# Mutating a minibinder against ribosomal protein uL22

The target is large ribosomal subunit protein uL22.

Target sequence: MIQKNKNFATAKAKSIRVSPRKLNLVASFIRNMKVSEALVQLTFSPKRIAKIVKDCLQSAIANAENNLGLDIDRLIITKATVGKSVVMKRIMPRAKGRATRINKFFSNLYITVTEKEDN

Starting binder: SKEDERLFKKFKKIERKFKTIEKKGPDAQLRLVFMIVFLEDDAEEAGSPMAKRIIKTLKKFEKVLYKIFDKKQQ

Modelled complex:
Amino acid sequence: MIQKNKNFATAKAKSIRVSPRKLNLVASFIRNMKVSEALVQLTFSPKRIAKIVKDCLQSAIANAENNLGLDIDRLIITKATVGKSVVMKRIMPRAKGRATRINKFFSNLYITVTEKEDN
Amino acid sequence: SKEDERLFKKFKKIERKFKTIEKKGPDAQLRLVFMIVFLEDDAEEAGSPMAKRIIKTLKKFEKVLYKIFDKKQQ
Repeated sequence: MIQKNKNFATAKAKSIRVSPRKLNLVASFIRNMKVSEALVQLTFSPKRIAKIVKDCLQSAIANAENNLGLDIDRLIITKATVGKSVVMKRIMPRAKGRATRINKFFSNLYITVTEKEDN
Repeated sequence: SKEDERLFKKFKKIERKFKTIEKKGPDAQLRLVFMIVFLEDDAEEAGSPMAKRIIKTLKKFEKVLYKIFDKKQQ
């Protein structure tokens, strides 16, 4: 059964090993864009960051279509935000008995698509 | 240095495209975004005084791009 009591759907991509600043630049580019246009731009971009963003967007579209029955042709990206995720602290053994602490920064991507009127 | 010359050539290309980017379509805008990101990566790895200056200017371009993209949200 398709539930139609709201007009937006969200998707999250977690643990993305990309700088939050760089990922957010791409996210800001697609913000407020029609889903169809954003898909075209991301699909024809050869960059790995574009693929990551595309996959998250496709998940949000699937949620909107499959769970809520929203019209894909009316979907606009109303929210595209990036959060700094968990920092994993690791001890890396080094030569000469030394150990180095390293930080691994991960980003989260949140995309919301909202059905809008055509007028 | 040879690395600095390479970085500067890439930066000049970005600078030329940036001057007219607000009038360009989405494909050109996304292409510029990636050119900036990759040059920042290269410049961060190089770490020279010129590379650091390039990064500072690219961050200013990013702020303008955010404003351009935010206008589309209205």

Every structure and outcome here comes from a computational prediction, with nothing measured.

## 1. Position 69

In which direction does F to N at position 69 push binding?

Prediction: Sharply upward, making this mutant the incumbent.

On binder helix 3, F69 rests against target S28 and F29. Asparagine keeps the F29 contact and adds a hydrogen bond to the S28 backbone, which probably anchors the helix. Binder L30 and V33 also gain hydrophobic contacts, though some contacts elsewhere are lost.

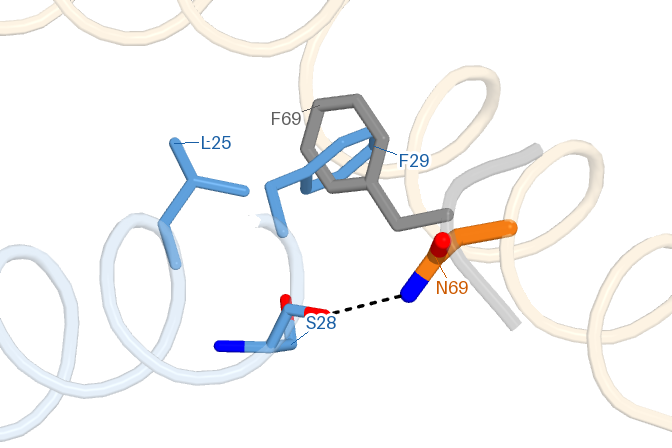
F to N at position 69, with the old side chain gray, the new one orange, and target L25, S28 and F29 blue. Dashes in these pictures mark polar contacts in a single prediction; the text goes by what most predictions agree on, which may be fewer bonds.

## 2. Positions 29, 30 and 40

Is the mutant with Q to L at position 29, L to A at 30 and E to L at 40 worth pursuing?

Prediction: No, it binds far worse.

In the incumbent, these helix 2 residues respectively touch target F29, meet target I30 and Q41, and form a salt bridge with target R21. The mutant cannot be placed reliably, so lost packing and charge pairing are only plausible explanations.

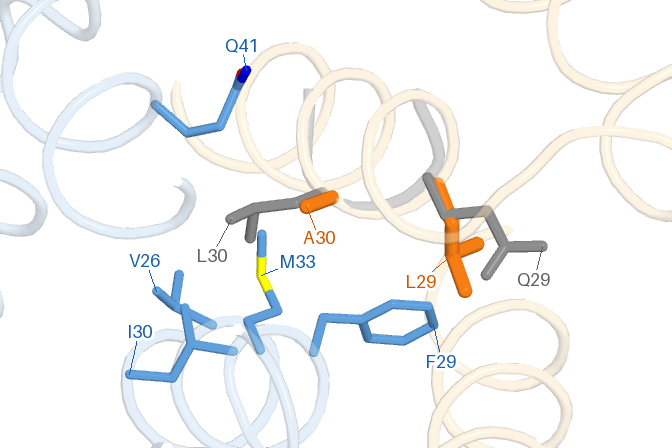
The mutations at positions 29 and 30, overlaid on the incumbent's pose near target F29, I30 and Q41.

## 3. Positions 38 and 72

Could you tell me whether F to N at position 38 with K to R at 72 improves affinity?

Prediction: Yes, affinity improves, and both mutations carry forward.

Binder N38 touches target K47 as phenylalanine did, and a small polar group may suit that charged loop better. Binder R72 just grazes target F29, where lysine had no steady contact. Neither mutation can be credited alone.

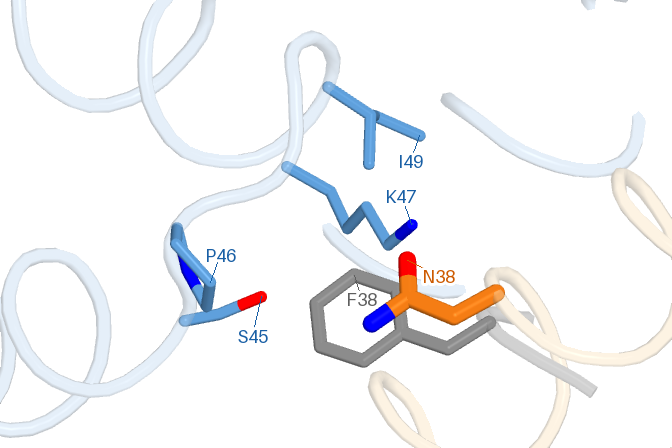
F to N at position 38, beside target S45, P46, K47 and I49.

## 4. Positions 34, 59 and 66

Would F to L at position 34, K to L at 59 and Y to E at 66 help or hurt the interaction?

Prediction: Help. All three join the incumbent.

Binder L59 still touches target R21, without lysine's potentially repulsive charge. Binder L34 keeps target V26, L42 and S45, trading I49 and A50 for Q41, while binder N38 gains a hydrogen bond to S45. These changes may offset the cost at binder E66, which stays against target L25 but loses tyrosine's hydrogen bonds.

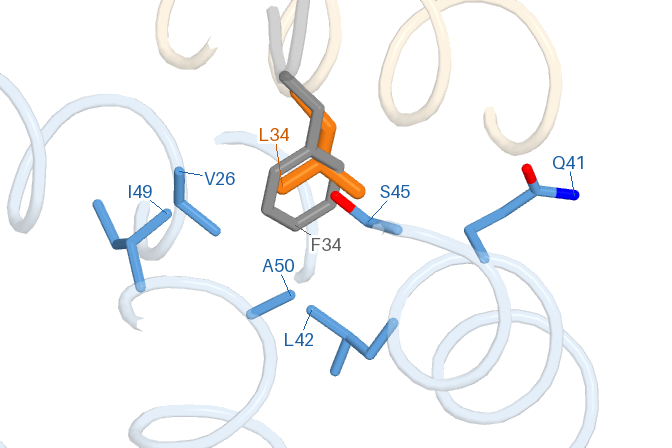
F to L at position 34, among target V26, Q41, L42 and S45.

## 5. Positions 40, 44 and 62

What do E to D at position 40, E to S at 44 and E to F at 62 do to affinity?

Prediction: Lower it greatly.

Binder E40 and E62 both form salt bridges with target R21. The shorter D40 pairs with target K22 instead, F62 keeps only target L25, and S44 loses glutamate's bridge to K22. Leaving R21 without its acidic partners is a likely cost.

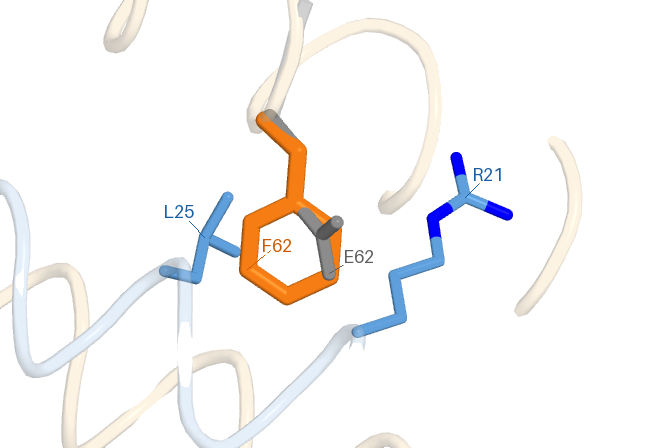
E to F at position 62, with target R21 and L25.

## 6. Positions 29, 66 and 73

Which way do Q to R at position 29, E to Y at 66 and Q to Y at 73 push binding?

Prediction: Nowhere much, so the incumbent stays.

Binder R29 retains the contact with target F29. Binder Y66 regains hydrogen bonds to target N24 and the L25 backbone, while binder Y73 loses glutamine's bonds to target R31 and N32. The gains and losses may cancel.

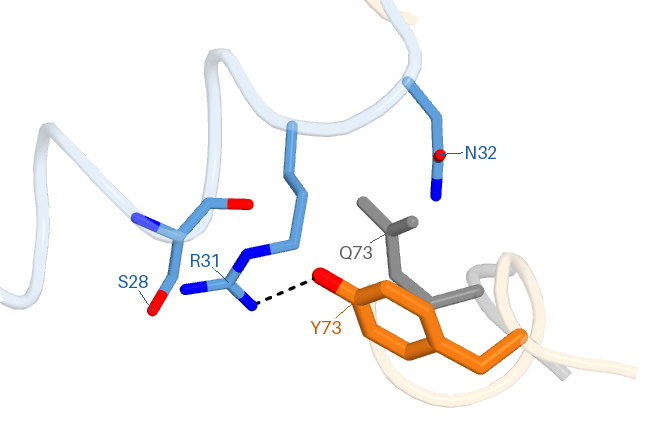
Q to Y at position 73, near target S28, R31 and N32.

## 7. Positions 27 and 34

Is D to N at position 27 with L to D at 34 worth pursuing?

Prediction: No, it binds worse.

Binder N27 settles against target Q41, which aspartate only brushed. Binder D34 hydrogen-bonds to target S45 but gives up leucine's contacts with target V26, Q41 and L42. A charge probably suits this largely greasy patch poorly.

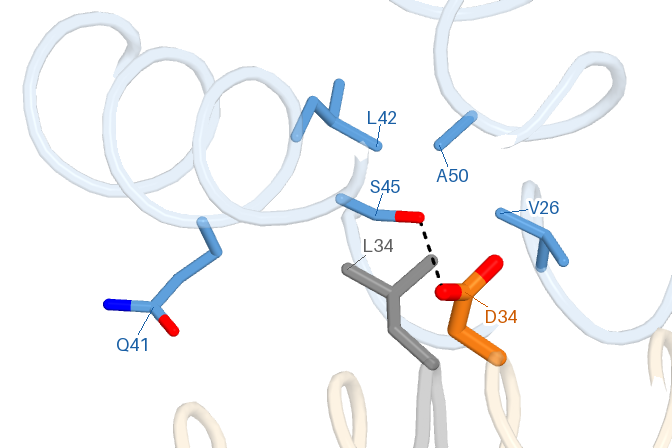
L to D at position 34, with target V26, Q41, L42 and S45.

## 8. Positions 37 and 38

Does V to W at position 37 with N to E at 38 improve affinity?

Prediction: No, affinity drops steeply.

Binder V37 sits against target K22 and I49, and tryptophan reaches L25, V26 and K47 as well. Binder E38 retains the hydrogen bond to target S45. However, binder L30 and V33 lose some hydrophobic partners, hinting that the bulky ring disturbs the fit of helix 2.

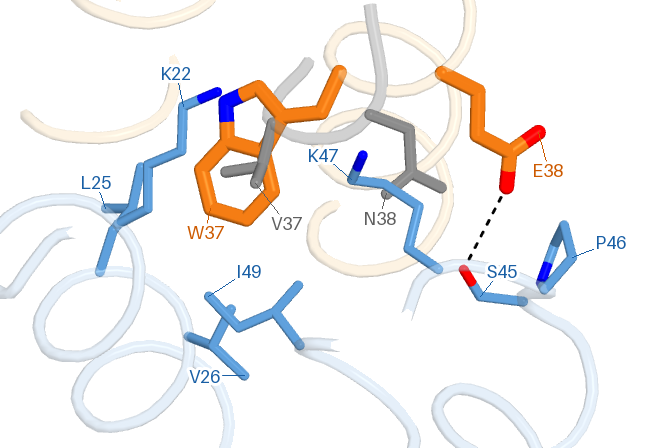
The mutations at positions 37 and 38, near target K22, S45, K47 and I49.

## 9. Positions 34 and 62

Would L to F at position 34 with E to L at 62 help or hurt?

Prediction: Hurt, badly.

Binder F34 again reaches target I49 and A50 in place of Q41. Binder L62 stays against target L25 but cannot form a salt bridge with target R21. Mutant 5 loses that bridge too, which points to its importance, though neither mutant isolates it.

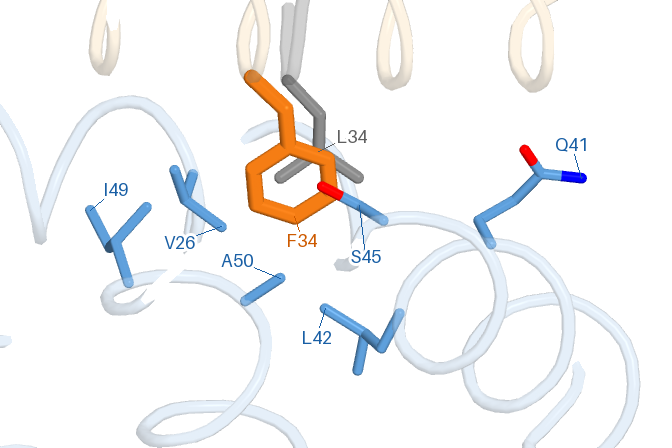
L to F at position 34, among target V26, L42, I49 and A50.

## 10. Positions 34, 42 and 69

What do L to V at position 34, D to Q at 42 and N to E at 69 do to affinity?

Prediction: Lower it.

The binder's shorter V34 picks up target K47 but no longer reaches Q41 or L42. Binder Q42 loses aspartate's salt bridge to K47, and binder E69 lacks the amide that donates a hydrogen bond to the target's S28 backbone. Any of these losses could contribute.

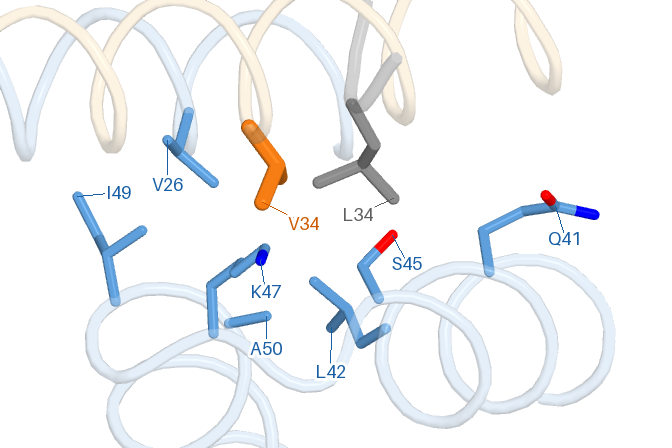
L to V at position 34, with target V26, L42, S45 and K47.

## 11. Position 33

In which direction does V to Y at position 33 push binding?

Prediction: Steeply downward.

On binder helix 2, V33 nestles among target L25, V26 and F29. Tyrosine loses V26, and binder L34 and L59 lose contacts too. This lone mutation suggests that the hydrophobic spot has little room for a large ring with a polar tip.

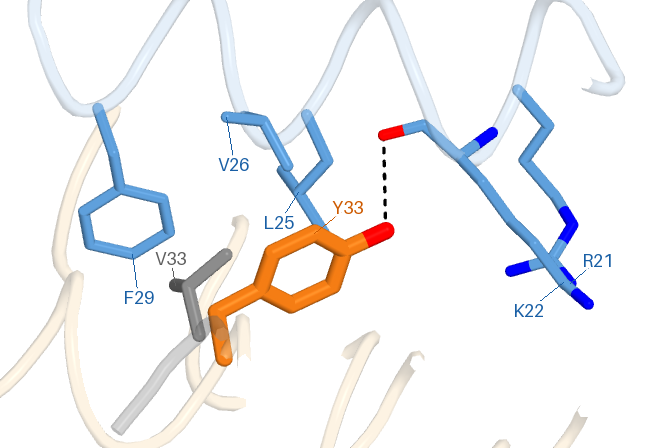
V to Y at position 33, beside target L25, V26 and F29.

## 12. Positions 30, 34 and 69

Is the mutant with L to I at position 30, L to F at 34 and N to L at 69 worth pursuing?

Prediction: No, it binds much worse.

Binder I30 exchanges target M33 for F29, and binder F34 exchanges target Q41 for A50. Binder L69 touches target S28 without asparagine's hydrogen bond, while binder Q73 loses its bond to target N32. Weaker anchoring of helix 3 may be part of the cause.

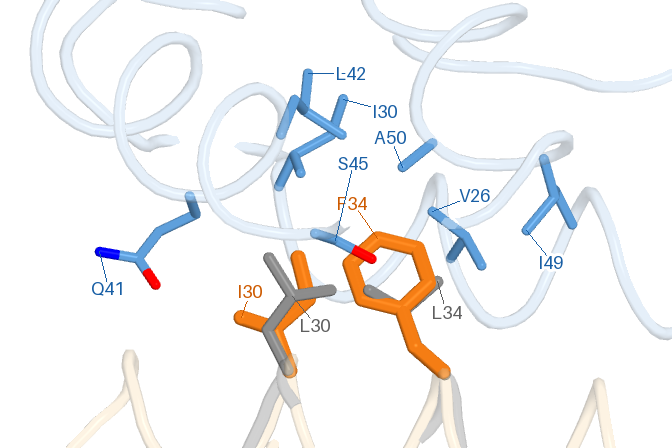
The mutations at positions 30 and 34 near target V26, I30 and L42, with the incumbent overlaid on the mutant's pose.

## 13. Positions 26, 44 and 73

Can you tell me whether P to V at position 26, E to W at 44 and Q to H at 73 improve affinity?

Prediction: No, affinity drops.

Binder V26 touches target M33 as proline does. Binder W44 has no steady partner, forfeiting the salt bridge to target K22. Binder H73 keeps the hydrogen bond to target N32 but loses the one to the R31 backbone. The missing polar links are plausible culprits.

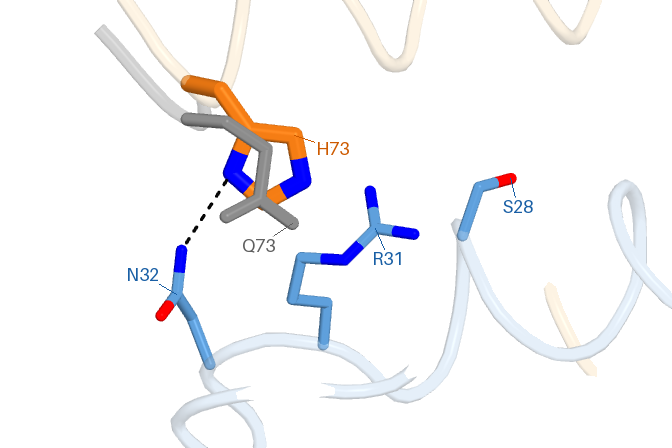
Q to H at position 73, with target S28, R31 and N32.

## 14. Positions 30, 38 and 73

Would L to P at position 30, N to L at 38 and Q to D at 73 help or hurt?

Prediction: Hurt, by a wide margin.

In the incumbent, L30 meets target I30, M33 and Q41, N38 bonds to target S45, and Q73 bonds to target R31 and N32. No trustworthy complex emerges for the mutant, so contacts cannot explain the result, although proline may disrupt helix 2.

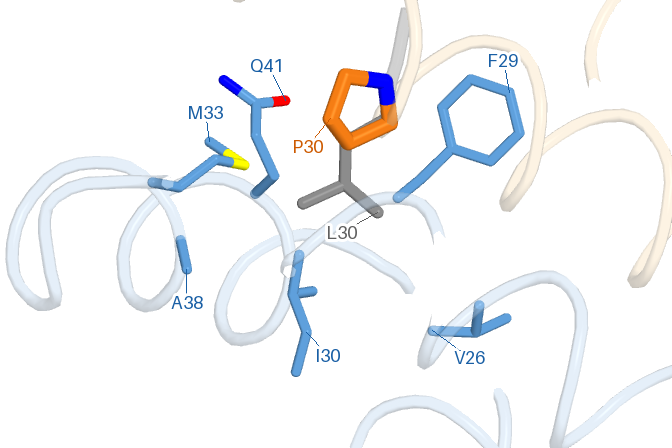
L to P at position 30, overlaid on the incumbent's pose near target I30, M33 and Q41.

## 15. Positions 31, 42 and 65

What do R to Q at position 31, D to N at 42 and L to E at 65 do to affinity?

Prediction: Lower it.

Binder Q31 hydrogen-bonds to target Q41, which arginine only skimmed, and touches target F44. But binder N42 loses the salt bridge to target K47, and binder E65 replaces leucine with a charge against target F29. Together with shifted packing at binder L34, these costs seem to outweigh the new bonds.

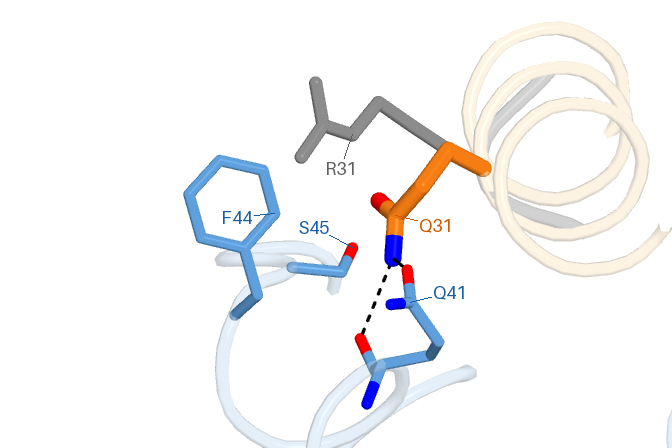
R to Q at position 31 near target Q41, F44 and S45, with the incumbent overlaid on the mutant's pose.

## 16. Positions 30, 41 and 73

Which way do L to F at position 30, D to E at 41 and Q to N at 73 push binding?

Prediction: Downward.

Binder F30 adds target V26, F29 and L42 to leucine's contacts, but may crowd binder L34, which loses target Q41 and L42. Binder E41 preserves the salt bridge to target K22. The shorter binder N73 still bonds to target N32 but misses R31.

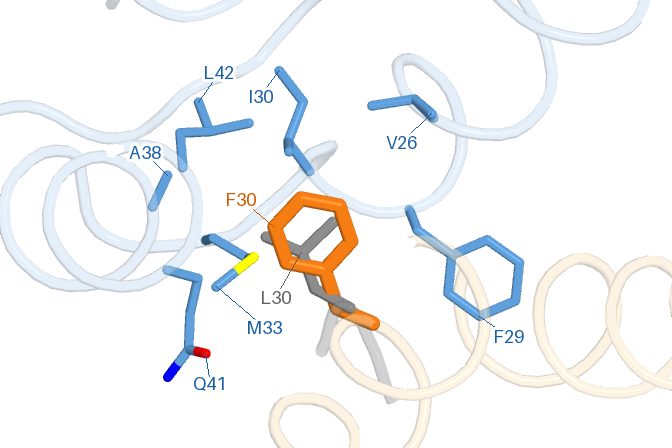
L to F at position 30, among target V26, F29, I30, M33, Q41 and L42.

## What uL22 wants from a binder

The best design overall is mutant 4, predicted to bind far better than the start. It carries the new residues L34, N38, L59, E66, N69 and R72.

Final binder: SKEDERLFKKFKKIERKFKTIEKKGPDAQLRLVLMIVNLEDDAEEAGSPMAKRIIKTLLKFEKVLEKINDKRQQ

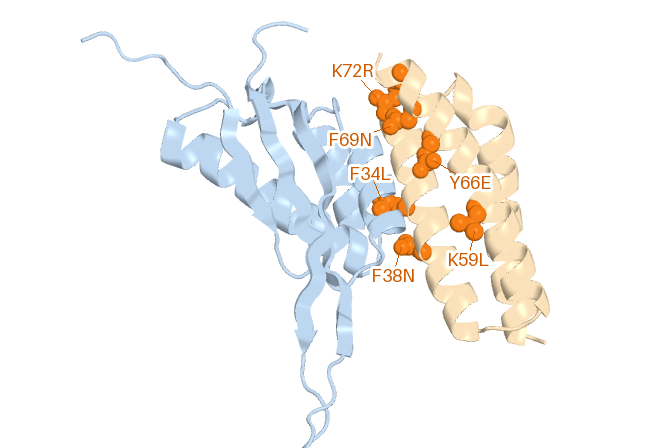
The final complex, with the target pale blue, the binder pale orange and side chains that differ from the start as orange spheres.

The predictions favor modest aliphatic side chains on binder helix 2, with L30, V33, L34 and V37 covering the patch around target L25, V26, F29, I30, L42 and I49. Around that core, they favor acids facing the target's bases: binder E40 and E62 for R21, binder D41 and E44 for K22, and binder D42 for K47. Amides supply the hydrogen bonds, from binder N38 to target S45, binder N69 to the target's S28 backbone, and binder Q73 to target R31 and N32.

On the binder, the predictions argue against large rings at positions 33 and 37, a charge at 34, proline at 30, hydrophobic residues at 69 and removal of the paired acids. The evidence is cleanest at positions 33 and 69, since every other preference is inferred from mutations made together.